# Side-chain replacements at an antibody interface with a histidine kinase

The target was a histidine kinase from Bacillota, possibly a single domain of it: MTEDELLENASKLTSITNQLKLISRLIENVEYARLSGDEPTVFYQINSGLLGIINEGLVDIQEVIKGVSDEICPD

The starting binder was an antibody Fv: VH: QVQLPESGPRLVKPSETLSLTCSVSGESISKAKFIWTWIRQHPGKGLEWIGNIFAGGFTNYSPSLKTRLTISIDTSKNQFYLRLNSATAADTAVYYCARITLSIIEGFLLFLGLDVWGQGTTVTVSS VL: DIVMTQSPLSLPVTPGEPASISCRSSQSVLLAEDINPLDWYLQKPGQSPQLLIYLASNRASGVPDRFSGSGSGTYFTLKISRVEAEDVGVYYCMQDLMLPPTFGQGTKVEIK

Predicted starting complex, target first:
């Protein structure tokens, strides 16, 4: 694997880490609202399609991880 | 430039179904960050939210219209639709389609307002 | 349903003067922290509505900086620092916190 290929894959993994932090923060904010009894905020997040957006983000992350894995370990 | 022209019959007889199409151009209707909305305005009155639809087909309806209302989407045609059954004179209005953009701000998924509107189409329910 | 009440309902103005429109909600429209899903729209004569302000205080793209929004919870204000002739029309607030989203009854701004 060339130096350029190593840097490209490292950049992809760094981007995934940032996406996971964003997803985690979305989940934390809804859970905090739930624990605080802030039902309007919980309902707003669910009704905005939050669970669907999180799922799409996770699917995208899985595809990038598979792509990096295939490049590092081509079977 | 995104445009949302509404189309459909301008005259509907009482008890028939009011059917409208919103044709989206300049943007893909299938993007998850957009929500597609119907709004109406009765003659000389204010604005009334009718309902919305997500690209995946999930809908929310105004409680006052829910029993007569169907909103649907066809991503292959880049269109979404309004059907209002059992029309009455009270359904006479200008009908708008509009778009809301979703964004993540400070760790919340937020609606950023109805940022693109169609030109509106007048539907009259009369004998 | 959250009822949105605007004041005044009619607002005659002279170009160059400031203008202020208020919007009161029957329930708080505060989302956690300091986020308020409260929008302002302008419908100019013969036109579709256009977005002016979203989330209480953010100007939409292309909206002049003479428009500003403020408020939190149950009381919101749209201010025009110096009214221009092109600002005539009906102004609506809308809450988008709870389904169904609801509009105020409108404030007609016109030249006196």
């Amino acid at each position: 694997m060339t130096e350029d290929e190593l840097l490209e894959n490292a950049s992809k993994l760094t981007s995934i880490t940032n996406q996971l932090k964003l997803i985690s923060r979305l989940i934390e904010n809804v859970e905090y609202a739930r624990l605080s009894g802030d039902e309007p905020t919980v309902f707003y997040q669910i009704n905005s399609g939050l669970l669907g957006i999180i799922n799409e983000g996770l699917v995208d992350i899985q595809e990038v991880i598979k792509g990096v894995s295939d490049e590092i370990c081509p079977d | 430039q995104v445009q949302l022209p509404e189309s459909g019959p301008r005259l509907v007889k009482p008890s028939e179904t009011l059917s409208l199409t919103c044709s989206v151009s300049g943007e893909s209707i299938s993007k998850a960050k957009f929500i597609w909305t119907w709004i109406r305005q009765h003659p000389g009155k204010g604005l009334e939210w009718i309902g919305n639809i997500f690209a995946g087909g999930f809908t929310n309806y105004s409680p006052s219209l829910k029993t007569r209302l169907t909103i649907s989407i066809d991503t292959s045609k880049n269109q979404f639709y309004l059907r209002l059954n059992s029309a009455t004179a009270a359904d006479t209005a200008v009908y708008y389609c509009a778009r809301i953009t979703l964004s993540i701000i400070e760790g919340f998924l937020l609606f950023l307002g109805l940022d693109v509107w169609g030109q509106g189409t007048t539907v009259t329910v009369s004998s | 349903d959250i009822v949105m009440t605007q004041s005044p309902l009619s607002l005659p103005v002279t170009p160059g003067e400031p203008a202020s429109i208020s919007c009161r909600s029957s329930q708080s429209v505060l989302l956690a922290e300091d986020i308020n899903p409260l929008d302002w729209y302008l419908q100019k004569p013969g036109q579709s509505p256009q977005l002016l302000i979203y989330l209480a205080s953010n100007r939409a793209s292309g909206v002049p900086d003479r428009f500003s929004g403020s408020g939190s919870g149950t009381y919101f204000t749209l201010k025009i620092s110096r009214v221009e002739a092109e600002d005539v029309g009906v102004y609506y607030c809308m809450q988008d916190l709870m389904l169904p989203p609801t509009f105020g009854q409108g404030t007609k701004v016109e030249i006196k």

The site lay on a largely helical surface of the target. CDR-H3 reached across target residues L22, L26, N29, Y44, Q45, S48, L50 and I53, with CDR-H2 also meeting S48, while the light chain covered T41, Y44 and N47. Binder residues are marked VH or VL throughout, and unmarked residues belong to the target. Numbering is sequential along each chain.

All structures and outcomes were computed rather than measured, with each change judged by how a structure prediction rated the interface. Each step was made on, and compared with, the best design at that point, called the parent sequence.

## 1. VH F108L

The first replacement exchanged an aromatic ring in CDR-H3 for a smaller aliphatic group. VH F108 had rested against N29 and Q45 of the target. The variant ranked worse and was dropped. It could not be placed reliably on the target, so it is only an inference that a flat ring suited these amide side chains better than leucine did.

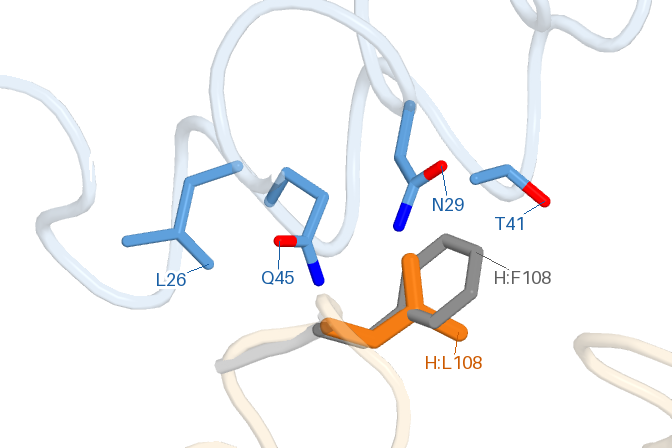
VH F108L beside L26, N29, T41 and Q45, with the old side chain in gray, the new one in orange and target residues in blue. These views use one predicted model apiece and draw its polar contacts as dashes; only those that persist from model to model count as bonds in the text.

## 2. VH G107E

VH G107, whose backbone formed a hydrogen bond with N29, was replaced by glutamate. Predicted binding was weaker, and glycine stayed. No dependable pose emerged. Glycine takes little room and permits unusual backbone angles, so a charged side chain may have crowded or strained this part of CDR-H3.

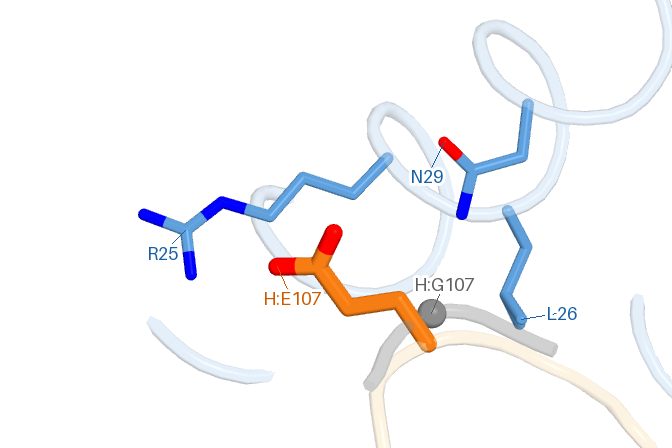
VH G107E with target residues R25, L26 and N29.

## 3. VL L31R

In CDR-L1, arginine replaced a leucine that lay against T41 and Y44. This design scored below the parent sequence and was discarded. Its position on the target was uncertain, but a long, charged side chain was plausibly a poor substitute for compact nonpolar contact with the tyrosine.

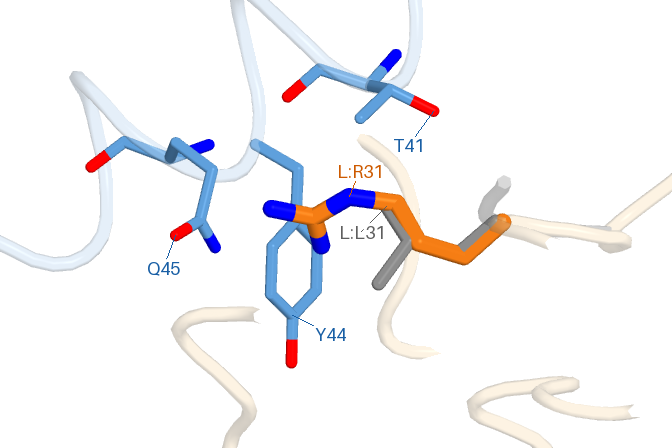
VL L31R, superimposed on the parent pose, near T41, Y44 and Q45.

## 4. VH L109G + VL L31F

This step removed the side chain of VH L109 and put phenylalanine at VL 31, beside T41 and Y44. VH L109 had contacted S48, L50 and I53 while its backbone bonded to Q45. The pair ranked worse, and neither was kept. The prediction gave no trustworthy arrangement of the complex. Uncovering the hydrophobic L50 and I53 was a likely cost, though it could not be separated from the light-chain change.

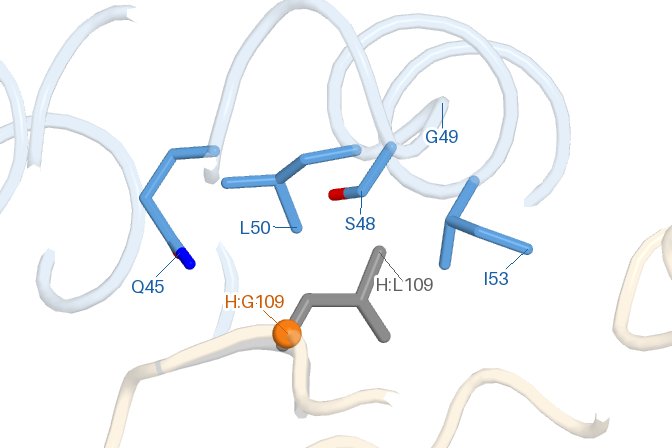
VH L109G with target residues Q45, S48, G49, L50 and I53.

## 5. VH L109I

The same leucine, over S48, L50 and I53, was next changed alone to its isomer. Predicted binding was again weaker, leaving the starting design as the parent sequence. Contacts could not be assigned with confidence. Since size and hydrophobicity were conserved, the result suggested that the exact shape of the side chain mattered here.

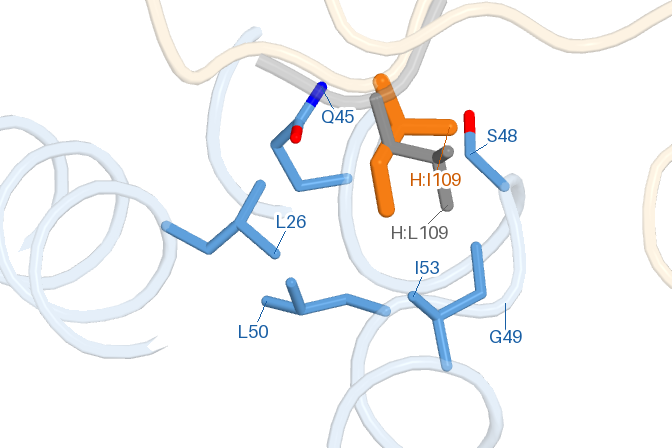
VH L109I among L26, Q45, S48, L50 and I53 of the target.

## 6. VH F111M

Methionine replaced VH F111, which had touched Y44 and S48 and made a backbone hydrogen bond to Y44. The variant ranked far better and became the parent sequence.

VH M111 preserved both interactions with Y44, although the S48 contact was absent in this model. Elsewhere, VH F54 gained contact with G49 and VH I104 lost it with L22. These small shifts do not explain so large a gain. A slimmer, flexible side chain may have let the loop settle more comfortably beside the tyrosine.

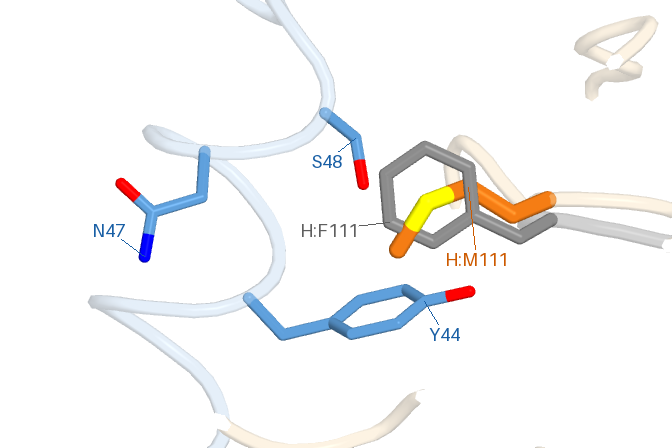
VH F111M next to target residues Y44, N47 and S48.

## 7. VH L102N

VH L102, a CDR-H3 residue leaning on S48, was changed to asparagine. The design scored above the parent sequence, and the replacement was carried forward. The new amide formed a hydrogen bond to the backbone of S48. Contacts also appeared between VH A32 and I53, VH I35 and S48, and VH L109 and G49. A polar side chain probably satisfied a backbone group that leucine could only cover, helping to seat the neighbouring loops.

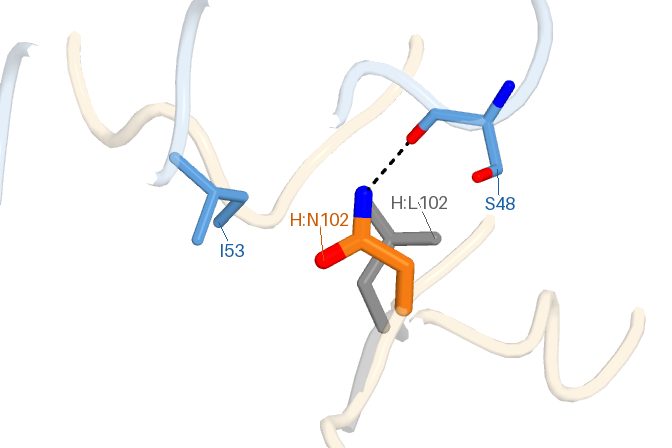
VH L102N with S48 and I53 of the target.

## 8. VH K31H + VH F108H

Histidine was introduced at VH K31, which only grazed E56, and at VH F108, which now lay against N29, T41 and Q45. Predicted binding was weaker, so the parent sequence stood. VH H31 remained at the margin of E56, while VH H108 retained N29 but lost T41 and Q45. Poorer coverage by the smaller, more polar ring would agree with step 1, although removing a positive charge near E56 may also have contributed.

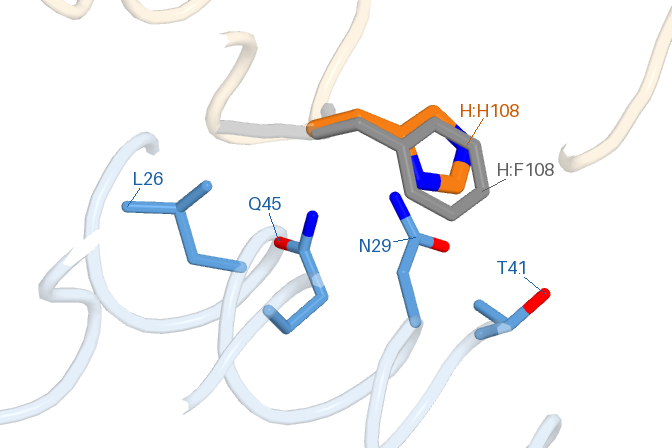
VH F108H beside target residues L26, N29, T41 and Q45.

## 9. VH F54Q

In CDR-H2, glutamine took the place of the phenylalanine covering S48 and G49. The ranking was essentially unchanged, and the replacement was not adopted. VH Q54 made only a glancing contact with G49. Losing most of the packing at so little cost suggested that the ring was not a major anchor.

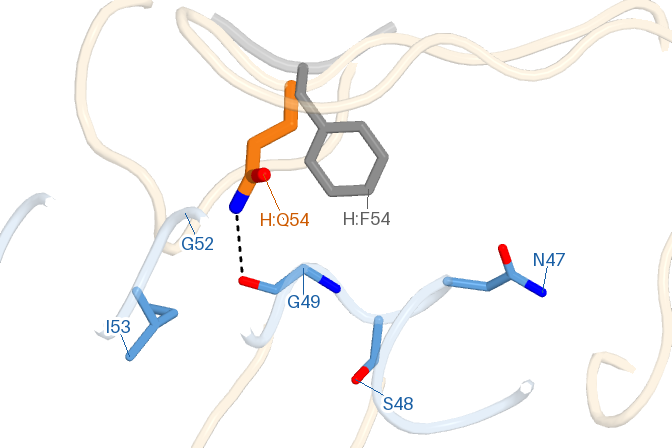
VH F54Q near N47, S48, G49, G52 and I53 of the target.

## 10. VH A32P + VH N102Q

Proline replaced VH A32 in CDR-H1, which had contacted I53 and E56 and bonded to E56 through its backbone. Glutamine also replaced VH N102, the partner of the S48 backbone. This variant scored far below the parent sequence and was rejected.

VH Q102 kept its hydrogen bond, but VH P32, though still touching E56, lost both the bond to it and the I53 contact. VH I35 and VH M111 came away from S48, and VH L109 from G49, whereas VL A32 gained packing and a backbone bond with T41. Proline lacks an amide hydrogen and restricts the backbone, which could account for the damage, but the longer glutamine might equally have displaced the loops.

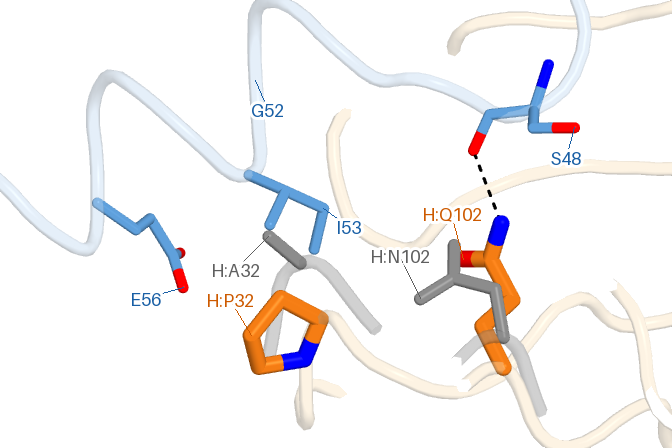
VH A32P + VH N102Q with target residues S48, G52, I53 and E56.

## 11. VH L110I

VH L110, by now only brushing Y44, was converted to isoleucine. The two designs scored about level, and leucine was retained. Isoleucine was just as peripheral to Y44, which probably explains why the altered branching mattered so little.

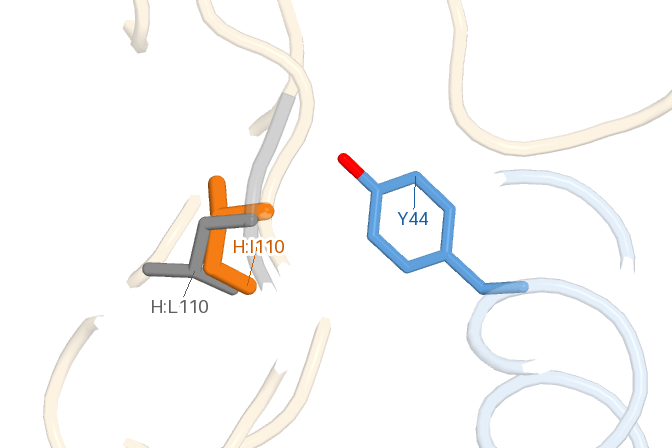
VH L110I beside Y44 of the target.

## 12. VH I35L + VH F54Y

Two conservative replacements were made around S48, which was touched by both VH I35 and VH F54, the latter also reaching G49. Together they ranked worse and were not carried forward. VH L35 still met S48, but VH Y54 held only G49. That loss alone was an unlikely cause, since glutamine had given up the same contact harmlessly in step 9. The bulk of the added hydroxyl or the new shape at VH 35 may have fitted poorly.

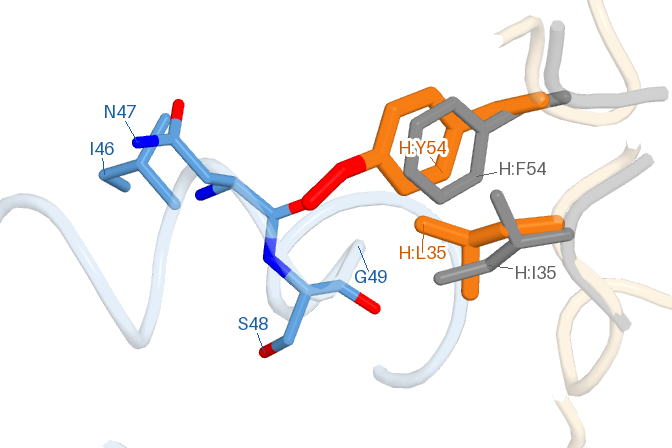
VH I35L + VH F54Y around target residues I46, N47, S48 and G49.

## 13. VH F54M + VH L110F

Methionine replaced the VH F54 ring over S48 and G49, and phenylalanine replaced VH L110 at the edge of Y44. Predicted binding was far weaker, and both were discarded. The model did not settle on a credible complex, so contacts offered no explanation. Each position had tolerated another replacement. A bulky ring at VH 110 could have disturbed CDR-H3, but neither change was tested alone.

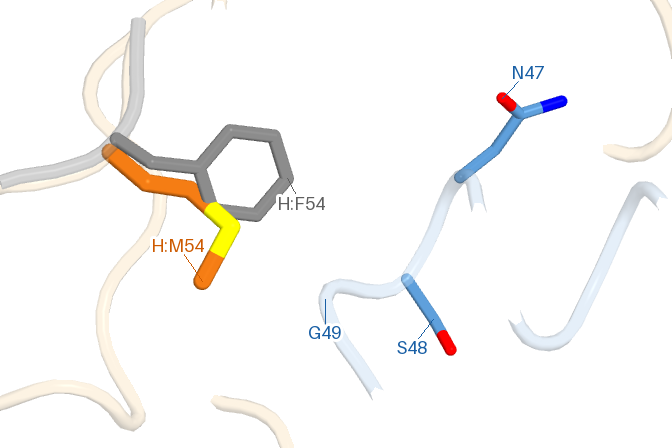
VH F54M, overlaid on the parent pose, with N47, S48 and G49.

## 14. VH F108H + VH L109E

Adjacent CDR-H3 residues were made polar. VH F108 had covered N29, T41 and Q45, while VH L109 had bonded to Q45 and sat against S48, G49, L50 and I53. The design ranked far worse and was set aside. Its binding mode was unresolved. Burying a carboxylate beside L50 and I53 would be expected to be costly, and the histidine, also present in step 8, may have added to the loss.

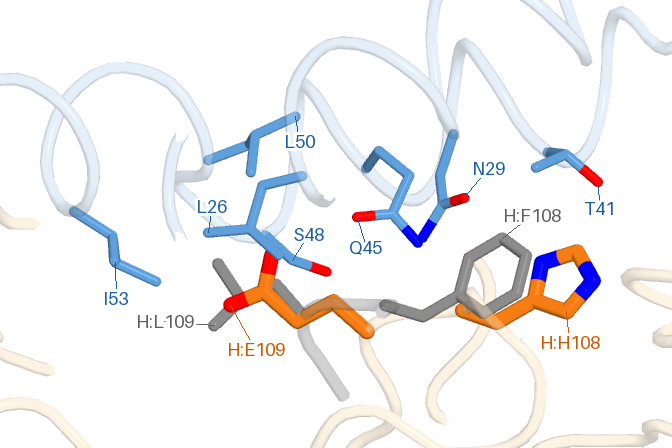
VH F108H + VH L109E facing L26, N29, T41, Q45, S48, L50 and I53.

## 15. VH L109V + VL L97F

VH L109, on the patch formed by S48, G49, L50 and I53, was shortened to valine. In CDR-L3, VL L97, which touched Y44, became phenylalanine. Predicted binding was stronger, and both replacements were kept.

VH V109 lost G49 but gained L26, and added a backbone hydrogen bond to S48 alongside that to Q45. VL F97 spanned P40 as well as Y44, and VH N102 and VH I104 both came into contact with I53. Valine shares the branching of the isoleucine that fared worse in step 5, so its smaller size may have allowed a closer approach. However, the parent sequence had changed since then, and the gain could also have come from the light-chain ring.

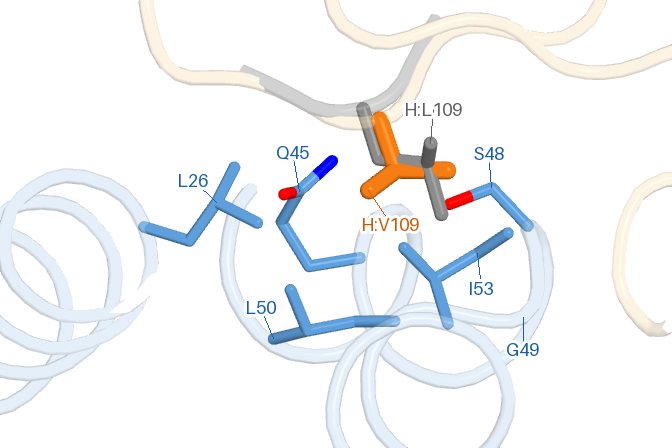
VH L109V among target residues L26, Q45, S48, G49, L50 and I53.

## The final design and the preferences of the site

The best design came from step 15 and combined VH L102N + VH L109V + VH F111M + VL L97F. It ranked far better than the starting Fv, and its interface was predicted with confidence.

Its sequence was: VH: QVQLPESGPRLVKPSETLSLTCSVSGESISKAKFIWTWIRQHPGKGLEWIGNIFAGGFTNYSPSLKTRLTISIDTSKNQFYLRLNSATAADTAVYYCARITNSIIEGFVLMLGLDVWGQGTTVTVSS VL: DIVMTQSPLSLPVTPGEPASISCRSSQSVLLAEDINPLDWYLQKPGQSPQLLIYLASNRASGVPDRFSGSGSGTYFTLKISRVEAEDVGVYYCMQDFMLPPTFGQGTKVEIK

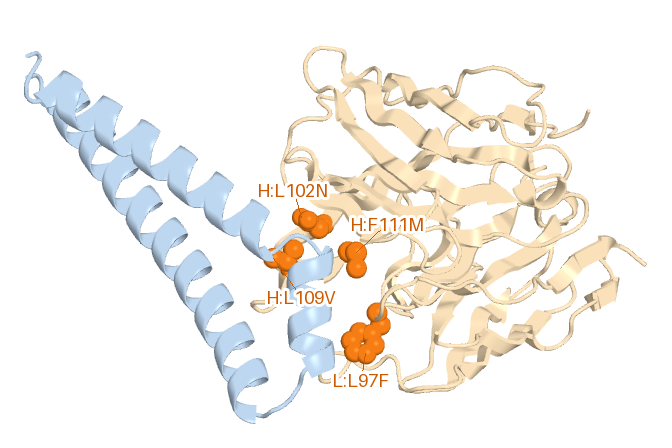
The final complex, with the target in pale blue, the binder in pale orange and side chains that differ from the start as orange spheres.

The predictions favored an interface carried by CDR-H3, with backbone hydrogen bonds from VH 107 to N29, VH 109 to Q45 and S48, and VH 111 to Y44. Single replacements supported flexible methionine at VH 111, asparagine at VH 102 to bond with the S48 backbone, glycine at VH 107, phenylalanine at VH 108 and leucine at VL 31. A small hydrophobic valine at VH 109, facing L26, L50 and I53, and an aromatic ring at VL 97, over P40 and Y44, were favored as a pair. VH 54 tolerated glutamine, and VH 110 isoleucine.

The predictions disfavored glutamate at VH 107, arginine at VL 31, leucine at VH 108 and isoleucine at VH 109. On the weaker evidence of paired replacements, they also argued against glycine or an acid at VH 109, histidine at VH 108, proline at VH 32 and added bulk at VH 54 or VH 110.